Engineer: An aspartate on a strand of the target lies where the binder's N-terminal loop threads in, surrounded by hydrogen-bonding side chains. The target is a putative acyltransferase from Planctomycetia, and the design is a 66-residue minibinder.

Target: MEVTIRKAVAKDAVSIWEIRNASIRAQCAGYYSDKDVAIWTDGVPTERFVQSVVDKWHVAVVARAIVGTGVIDCLTGHIDGVFVSPDLMGHGIGTAMMRHLQEIAARCGLENLSLDSTLNAAAFYRKCGFTGERISQYHSPRGISLACIPMVKRVDSAGYSETH

Starting binder: MTVSDSWMDEWTEDVLDAVERTYENRLEFIATARKVFTPRDARRVTRYYRRKLAEVRAEMRRLRRQ

The predicted pose of the binder on its target:
């Protein structure tokens, strides 16, 4: 299975929206209420979402289909928007995305990565080297509150080894 | 999978309230996880979120004056 990770473009926005919603519906059931999931996945892509896609998003592509997404803020090291198609869970798509985002972070000179994990995904991020156990709350502008686990990881020290 | 969704909506006052709360929570996380964050990144990212928080609060005041 050949996985290509690239920057997203405007025409990817609908596919990104759809993969996000499919991932949430398939993987967050049993961890979050059906009401919260319905509100969280409601709506249509806005102009602001499309602009964010162009500015910040990366996609994982297999056989011309978007199967994963991810975002990193090169100023803060905060990772967001990490979603994988339910059909391809367990095939290394999320790991490939995280590796790609960490490579971007290293090039940006970041020393730490952070994210706010869903409850169901915390085990995956721990396997990626993130630490964090405290449950916090994300207050969505959609009027729901979602339990999350803030997590942090050191960026690989490639920059340090090159300078010393 | 991550929880944030404020980047998906138009930046109304409700979205700005959510972004304000998010930046406050990230500042709290950095302060409580100081042993894991490098001192350089903790200081730099704290300064960044404080600046962004001030920007968000200013925009909210501007919208309220309309």
């Amino acid at each position: 299975m050949e996985v290509t990770i690239r920057k997203a473009v405007a025409k990817d926005a609908v596919s990104i929206w759809e993969i996000r919603n499919a991932s949430i519906r398939a993987q967050c059931a049993g961890y979050y209420s059906d009401k919260d999931v319905a509100i969280w996945t409601d709506g249509v892509p806005t102009e602001r979402f499309v602009q964010s896609v162009v500015d910040k998003w990366h996609v994982a592509v297999v056989a011309r289909a978007i199967v994963g997404t991810g975002v990193i803020d090169c100023l803060t090291g905060h990772i967001d928007g990490v979603f994988v198609s339910p059909d391809l869970m367990g095939h290394g798509i999320g790991t490939a995305m995280m590796r790609h985002l960490q490579e971007i972070a290293a090039r940006c000179g970041l020393e730490n990565l952070s994210l706010d994990s869903t409850l169901n995904a915390a085990a995956f991020y721990r396997k990626c080297g993130f630490t964090g156990e405290r449950i916090s709350q994300y207050h969505s502008p959609r009027g729901i509150s979602l339990a999350c686990i803030p997590m942090v990881k050191r960026v690989d020290s490639a920059g340090y080894s090159e300078t010393h | 999978m991550t929880v944030s969704d404020s980047w998906m909506d138009e930046w109304t006052e409700d979205v700005l309230d959510a972004v304000e709360r998010t930046y406050e929570n990230r500042l709290e996380f950095i302060a409580t996880a100081r042993k894991v964050f490098t001192p350089r990144d903790a200081r730099r990212v704290t300064r960044y979120y404080r600046r962004k928080l001030a920007e968000v609060r200013a925009e909210m005041r501007r919208l309220r004056r309309q």

How do they fit together?

Analyst: That aspartate is target Asp80. The binder's loop fills the pocket around it, its first helix passes target Pro141 and Val152, and its second runs from target Glu111 toward Thr76. All structures and binding effects here are computed predictions, not experimental measurements. Each candidate is compared with the parent sequence, the best design so far.

Engineer: What does Glu28→Ala do in the binder's first helix?

Analyst: It is predicted to be harmless. Alanine gives up the salt bridge to target Arg134 and makes no lasting contact instead, suggesting that this charge pair contributes little. The parent sequence stays.

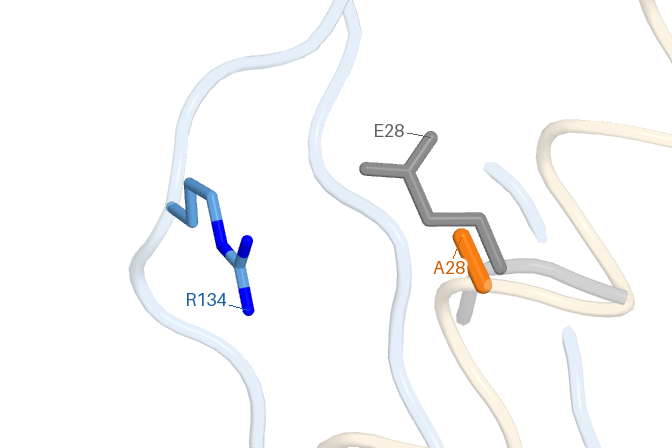
Glu28→Ala beside target Arg134, with the old side chain gray, the new one orange and target residues blue. Here and below, any dashes link polar atoms that lie close in one sampled model; the text counts only contacts that most of the models share.

Engineer: And Asp9→Gln, in the N-terminal loop?

Analyst: The predicted effect is neutral, so it is not kept. A salt bridge to target Arg142 gives way to packing against target Pro141 and a backbone hydrogen bond to target Arg48, perhaps an even trade.

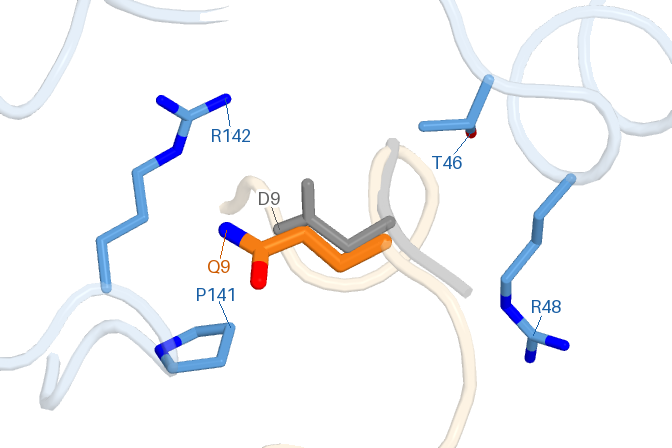
Asp9→Gln with target Thr46, Arg48, Pro141 and Arg142.

Engineer: What about Arg21→His with Asn25→Ser, both in the first helix?

Analyst: That candidate scores below the parent sequence and is dropped. Arginine hydrogen-bonds to and rests against target His139, while asparagine bonds to the backbone of target Gln137. Shorter side chains may not reach, but there is no reliable placement to inspect, and neither mutation can be blamed alone.

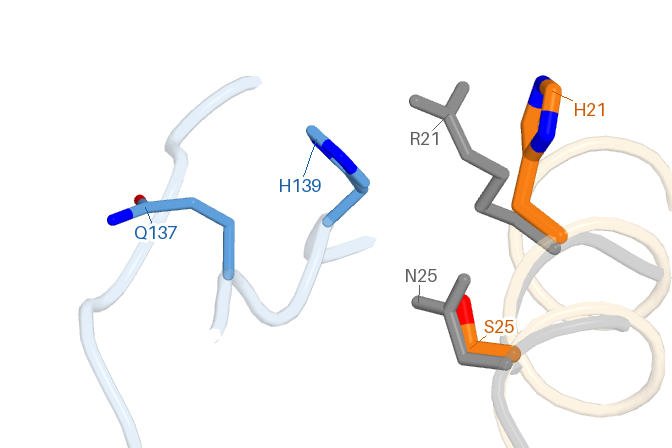
Arg21→His and Asn25→Ser with target Gln137 and His139.

Engineer: How does Trp11→Gln fare in the loop?

Analyst: It scores level, and tryptophan stays. Glutamine loses the ring's packing against target Arg48, and nearby contacts go too, including binder Trp7's hydrogen bond to target Asp80. These appear dispensable.

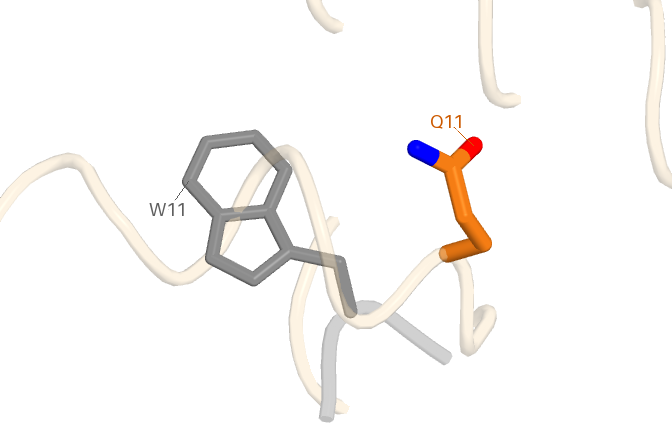
Trp11→Gln, with the old binder laid onto the new pose.

Engineer: Suppose Arg26→Lys in the first helix accompanies Arg40→Ala in the second?

Analyst: The predicted effect is strongly negative, so both arginines stay. Binder Arg26 hydrogen-bonds to target His78 and pairs with target Asp116; binder Arg40 pairs with target Glu111 and bonds to the backbone of target Gly109. Lysine lacks arginine's broad hydrogen-bonding head, and alanine lacks the charge too. Either loss could matter, but the candidate cannot be placed with confidence.

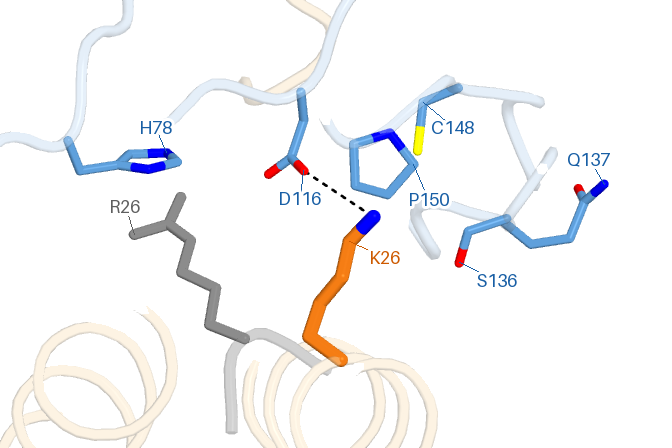
Arg26→Lys with target residues including His78 and Asp116.

Engineer: What happens with Met8→Phe in the loop?

Analyst: It is expected to help greatly, and this candidate becomes the parent sequence. Methionine lies against target Trp17 and Arg20; phenylalanine instead meets target Pro141 and Arg142, and its backbone hydrogen bond moves from target Thr46 to Arg48. Binder Trp7 picks up target Trp17, and binder Val3 reaches target Leu146, although some polar contacts go. An aromatic ring suits proline's flat face, so the gain plausibly reflects a better-packed loop.

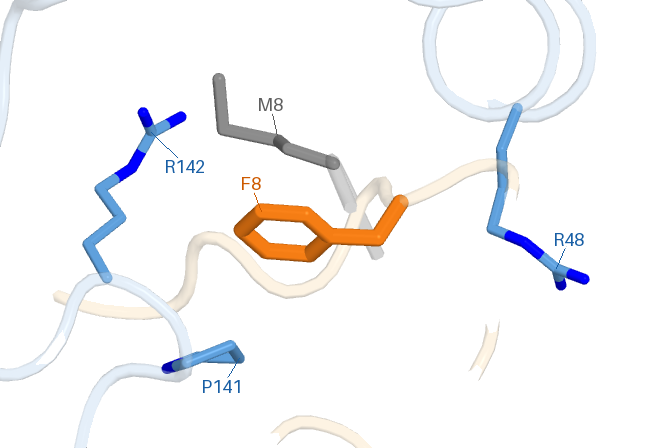
Met8→Phe with target Arg48, Pro141 and Arg142, the old binder laid onto the new pose.

Engineer: And Asp41→Ala in the second helix?

Analyst: It is predicted to be harmful and is discarded. Despite sitting near the like charge of target Glu111, aspartate hydrogen-bonds to the backbone of that residue and of target Asn112. Alanine only grazes them, and binder Thr38 loses a bond to Asn112 too. Those bonds apparently outweigh the repulsion.

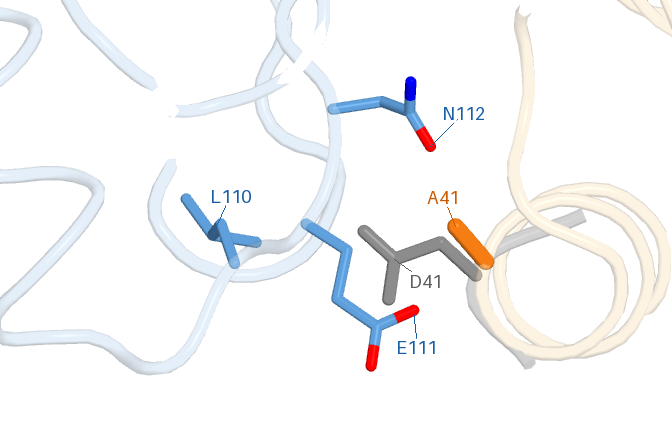
Asp41→Ala with target Leu110, Glu111 and Asn112.

Engineer: What of Lys35→Trp, late in the first helix?

Analyst: It scores far below the parent sequence, which stands. Both side chains merely brush target Arg154, so local contacts don't explain it. Farther off, binder Asp5 loses side-chain contacts with target Tyr138 and Ser140, though that need not be the cause.

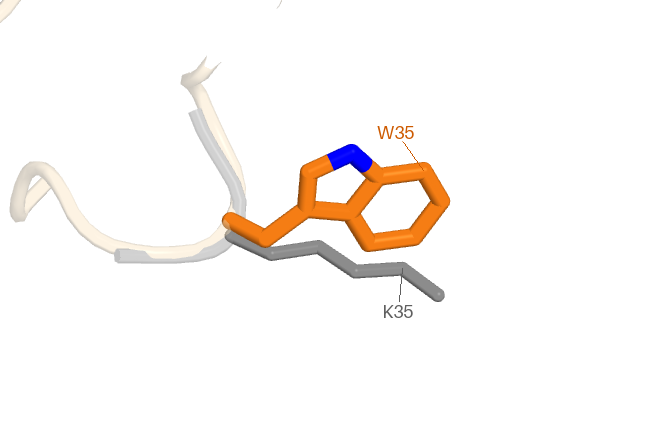
Close-up of Lys35→Trp in the binder.

Engineer: How about Trp11→Tyr in the loop?

Analyst: It is expected neither to help nor to hurt, and is set aside. The smaller ring hardly reaches target Arg48, where tryptophan rests, while binder Thr2 trades a hydrogen bond with target Asp80 for one with target Val82's backbone.

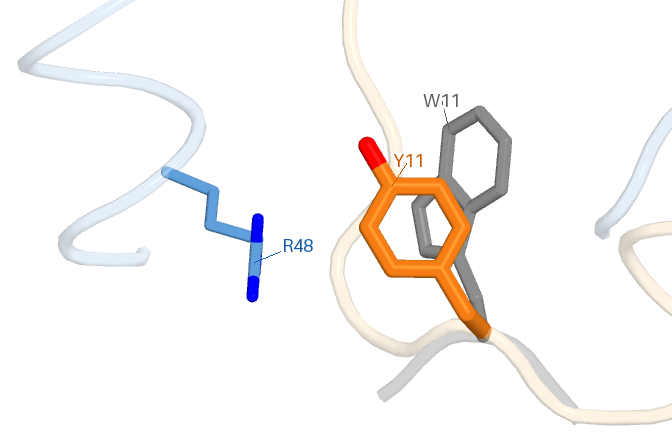
Trp11→Tyr beside target Arg48.

Engineer: What do Val15→Asn and Val36→Asp do, at opposite ends of the first helix?

Analyst: The predicted effect is positive, and both enter the parent sequence. Asparagine keeps valine's contact with target Pro141. Aspartate stays against target Val152, without the earlier backbone bonds to target Asn112 and Arg154. Binder Asp5 and Asp9 gain salt bridges to target Arg20 and Lys56, respectively, which may contribute, but neither mutation earns the credit alone. Asp5 again loses its side-chain contacts with target Tyr138 and Ser140, so that loss poorly explains the Lys35→Trp result.

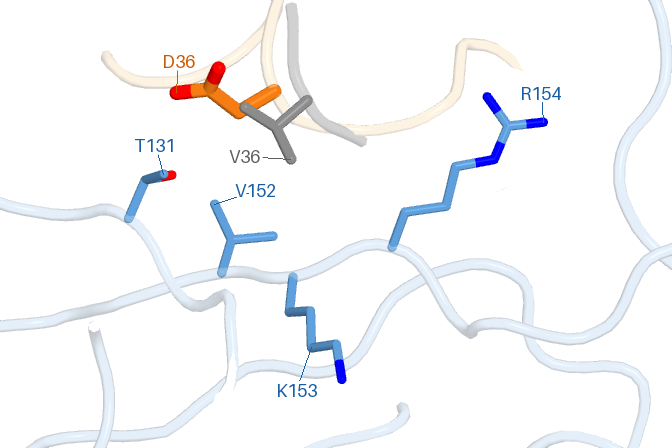
Val36→Asp with target Thr131, Val152, Lys153 and Arg154.

Engineer: And Glu10→Phe in the loop with Tyr49→Arg in the second helix?

Analyst: Together they score level and are not kept. Phenylalanine gives up a salt bridge to target Arg48 but spreads across that residue and target Gln51 and Ser52, possibly compensating. Arginine lies against target Thr76 as tyrosine does.

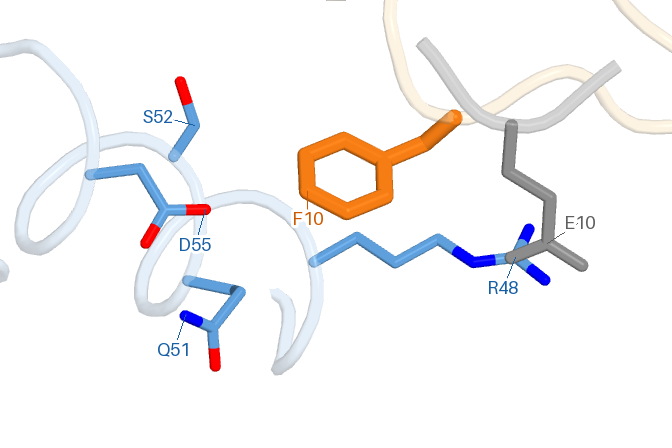
Glu10→Phe with target Arg48, Gln51, Ser52 and Asp55.

Engineer: What if Trp11→Tyr comes with Asn25→Gln?

Analyst: The pair is predicted to be harmless, leaving the parent sequence unchanged. Neither ring at binder position 11 holds a steady contact here, and glutamine preserves asparagine's bond to the backbone of target Gln137.

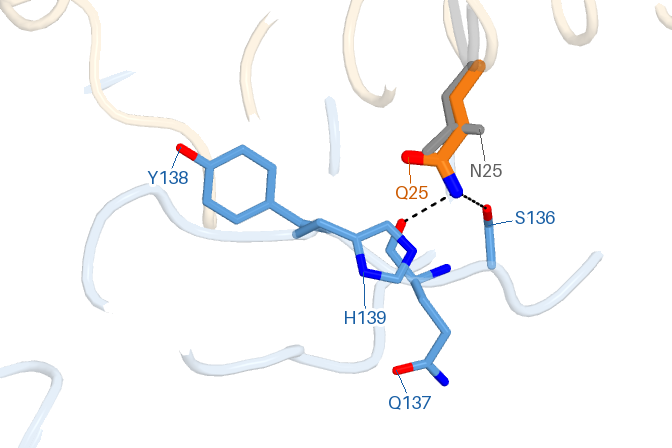
Asn25→Gln with target Ser136, Gln137, Tyr138 and His139.

Engineer: And Asn25→Gln alone?

Analyst: The predicted effect is neutral, so asparagine stays. The bond to target Gln137 persists, suggesting that either length of amide side chain serves.

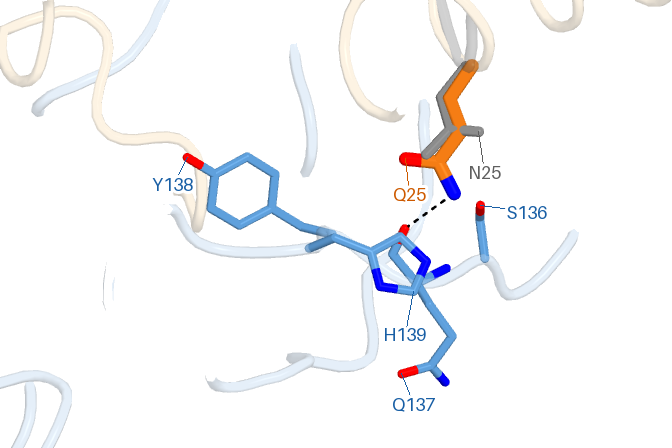
Asn25→Gln beside target Gln137 and its neighbors.

Engineer: Then Trp11→Tyr alone, on this parent sequence?

Analyst: It scores about the same and is not adopted. Unlike tryptophan here, tyrosine touches and hydrogen-bonds to target Arg48, but binder Glu10 loses its salt bridge there. One partner seems simply to replace another.

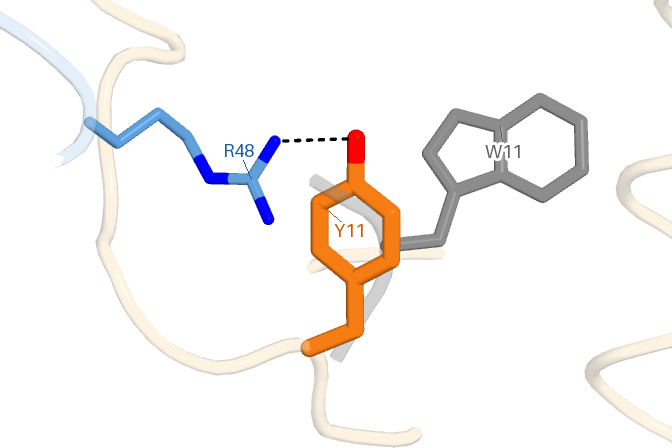
Trp11→Tyr with target Arg48, the old binder laid onto the new pose.

Engineer: What does Ala58→Glu do, far along the second helix?

Analyst: No change in binding is expected, and alanine stays. Neither residue engages the target, and a new salt bridge between binder Asp5 and target Arg142 brings no evident benefit.

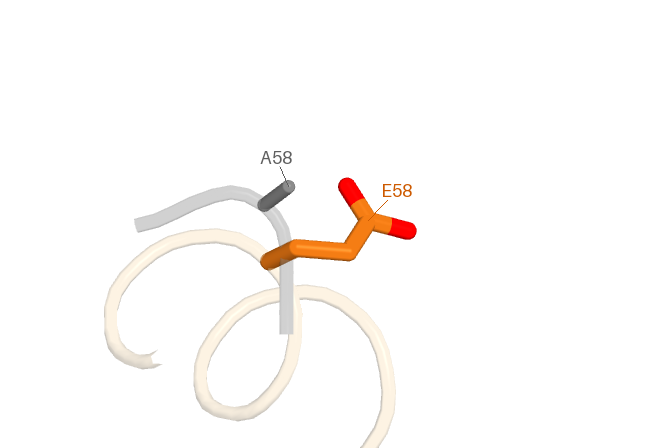
Close-up of Ala58→Glu in the binder.

Engineer: How about Arg34→Val in the first helix with Phe37→Met in the turn after it?

Analyst: They are expected to hurt and are dropped. Binder position 34 has no steady target contact either way. Methionine keeps phenylalanine's packing against target Asn112 and Val152 and adds a backbone bond to target Arg154, yet binder Asp36, Arg40 and Val45 lose contacts. The ring may brace the turn, or valine may weaken the helix; this candidate cannot separate the two.

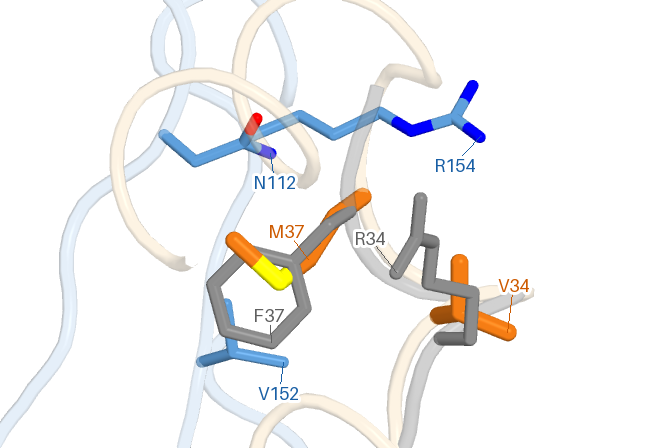
Phe37→Met and Arg34→Val with target Asn112, Val152 and Arg154.

Engineer: And Thr12→Asn in the N-terminal loop?

Analyst: It is predicted to be harmless but is not retained. Neither small polar side chain makes lasting contact with the target.

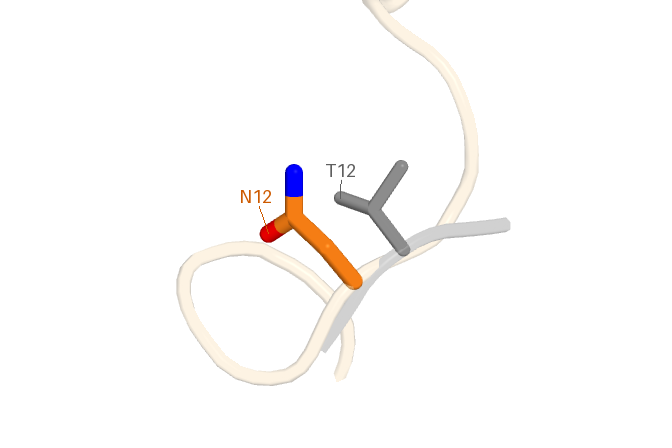
Close-up of Thr12→Asn in the binder.

Engineer: What about Arg21→Ala in the first helix?

Analyst: It scores level, so the parent sequence holds. Arginine here only rests against target His139, and alanine does so too. A long, charged side chain seems unnecessary, which weakens shortening at this position as an explanation for the earlier histidine and serine pair.

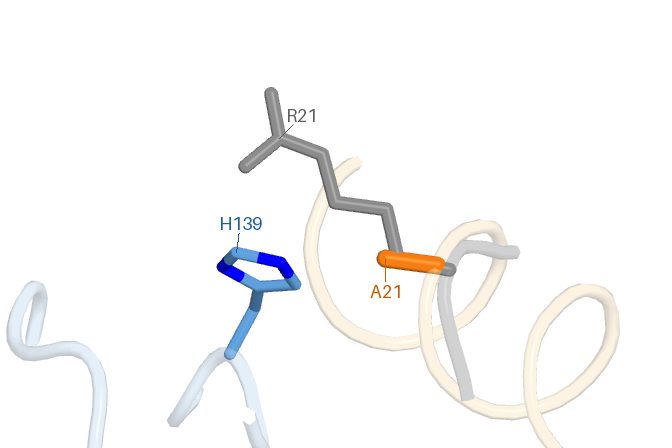
Arg21→Ala beside target His139.

Engineer: And Glu10→Ala in the loop?

Analyst: The predicted effect is neutral, and glutamate stays. Alanine still touches target Arg48 without the salt bridge, which again looks expendable.

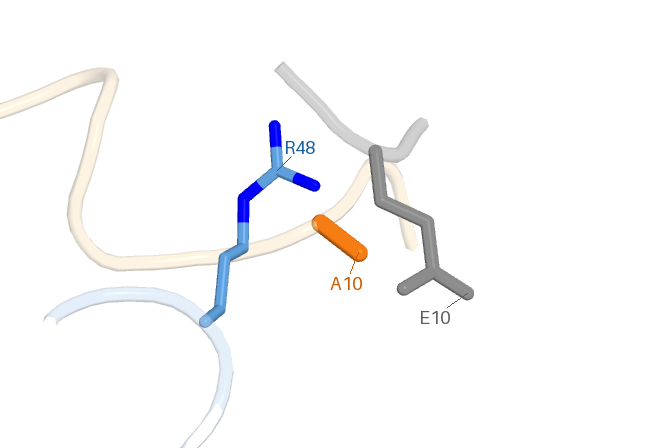
Glu10→Ala beside target Arg48.

Engineer: Which design comes out best overall?

Analyst: The one carrying Met8→Phe, Val15→Asn and Val36→Asp. It scores far above the start, with a confidently predicted interface.

Final binder: MTVSDSWFDEWTEDNLDAVERTYENRLEFIATARKDFTPRDARRVTRYYRRKLAEVRAEMRRLRRQ

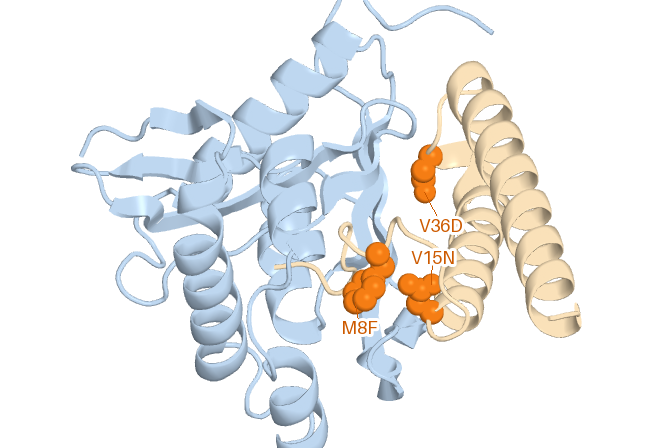
The final complex, with the target pale blue, the binder pale orange and side chains that differ from the start as orange spheres.

Engineer: So what does this target want from a binder?

Analyst: The predictions favor a hydrophobic N-terminal loop, with phenylalanine at binder position 8 against target Pro141 as the clearest gain. Binder Met1, Val3 and Trp7 nestle against target Phe83, Trp40 and Trp57, respectively, while binder Phe29 and Tyr48 cover target Val152 and Thr76, though no mutation tests those five.

Among polar binder residues, the predictions favor Asp41 for bonding to the target backbone, and accept either amide at position 25. Support for Asn15 with Asp36, for Arg26 and Arg40 facing target carboxylates, and for Arg34 with aromatic Phe37 comes only from paired mutations.

They disfavor alanine at binder position 41, tryptophan at 35, and histidine at 21 combined with serine at 25. Binder positions 9 to 12, 28 and 58 tolerate the substitutions tried, so a modelled salt bridge alone is weak evidence that a residue carries the interface.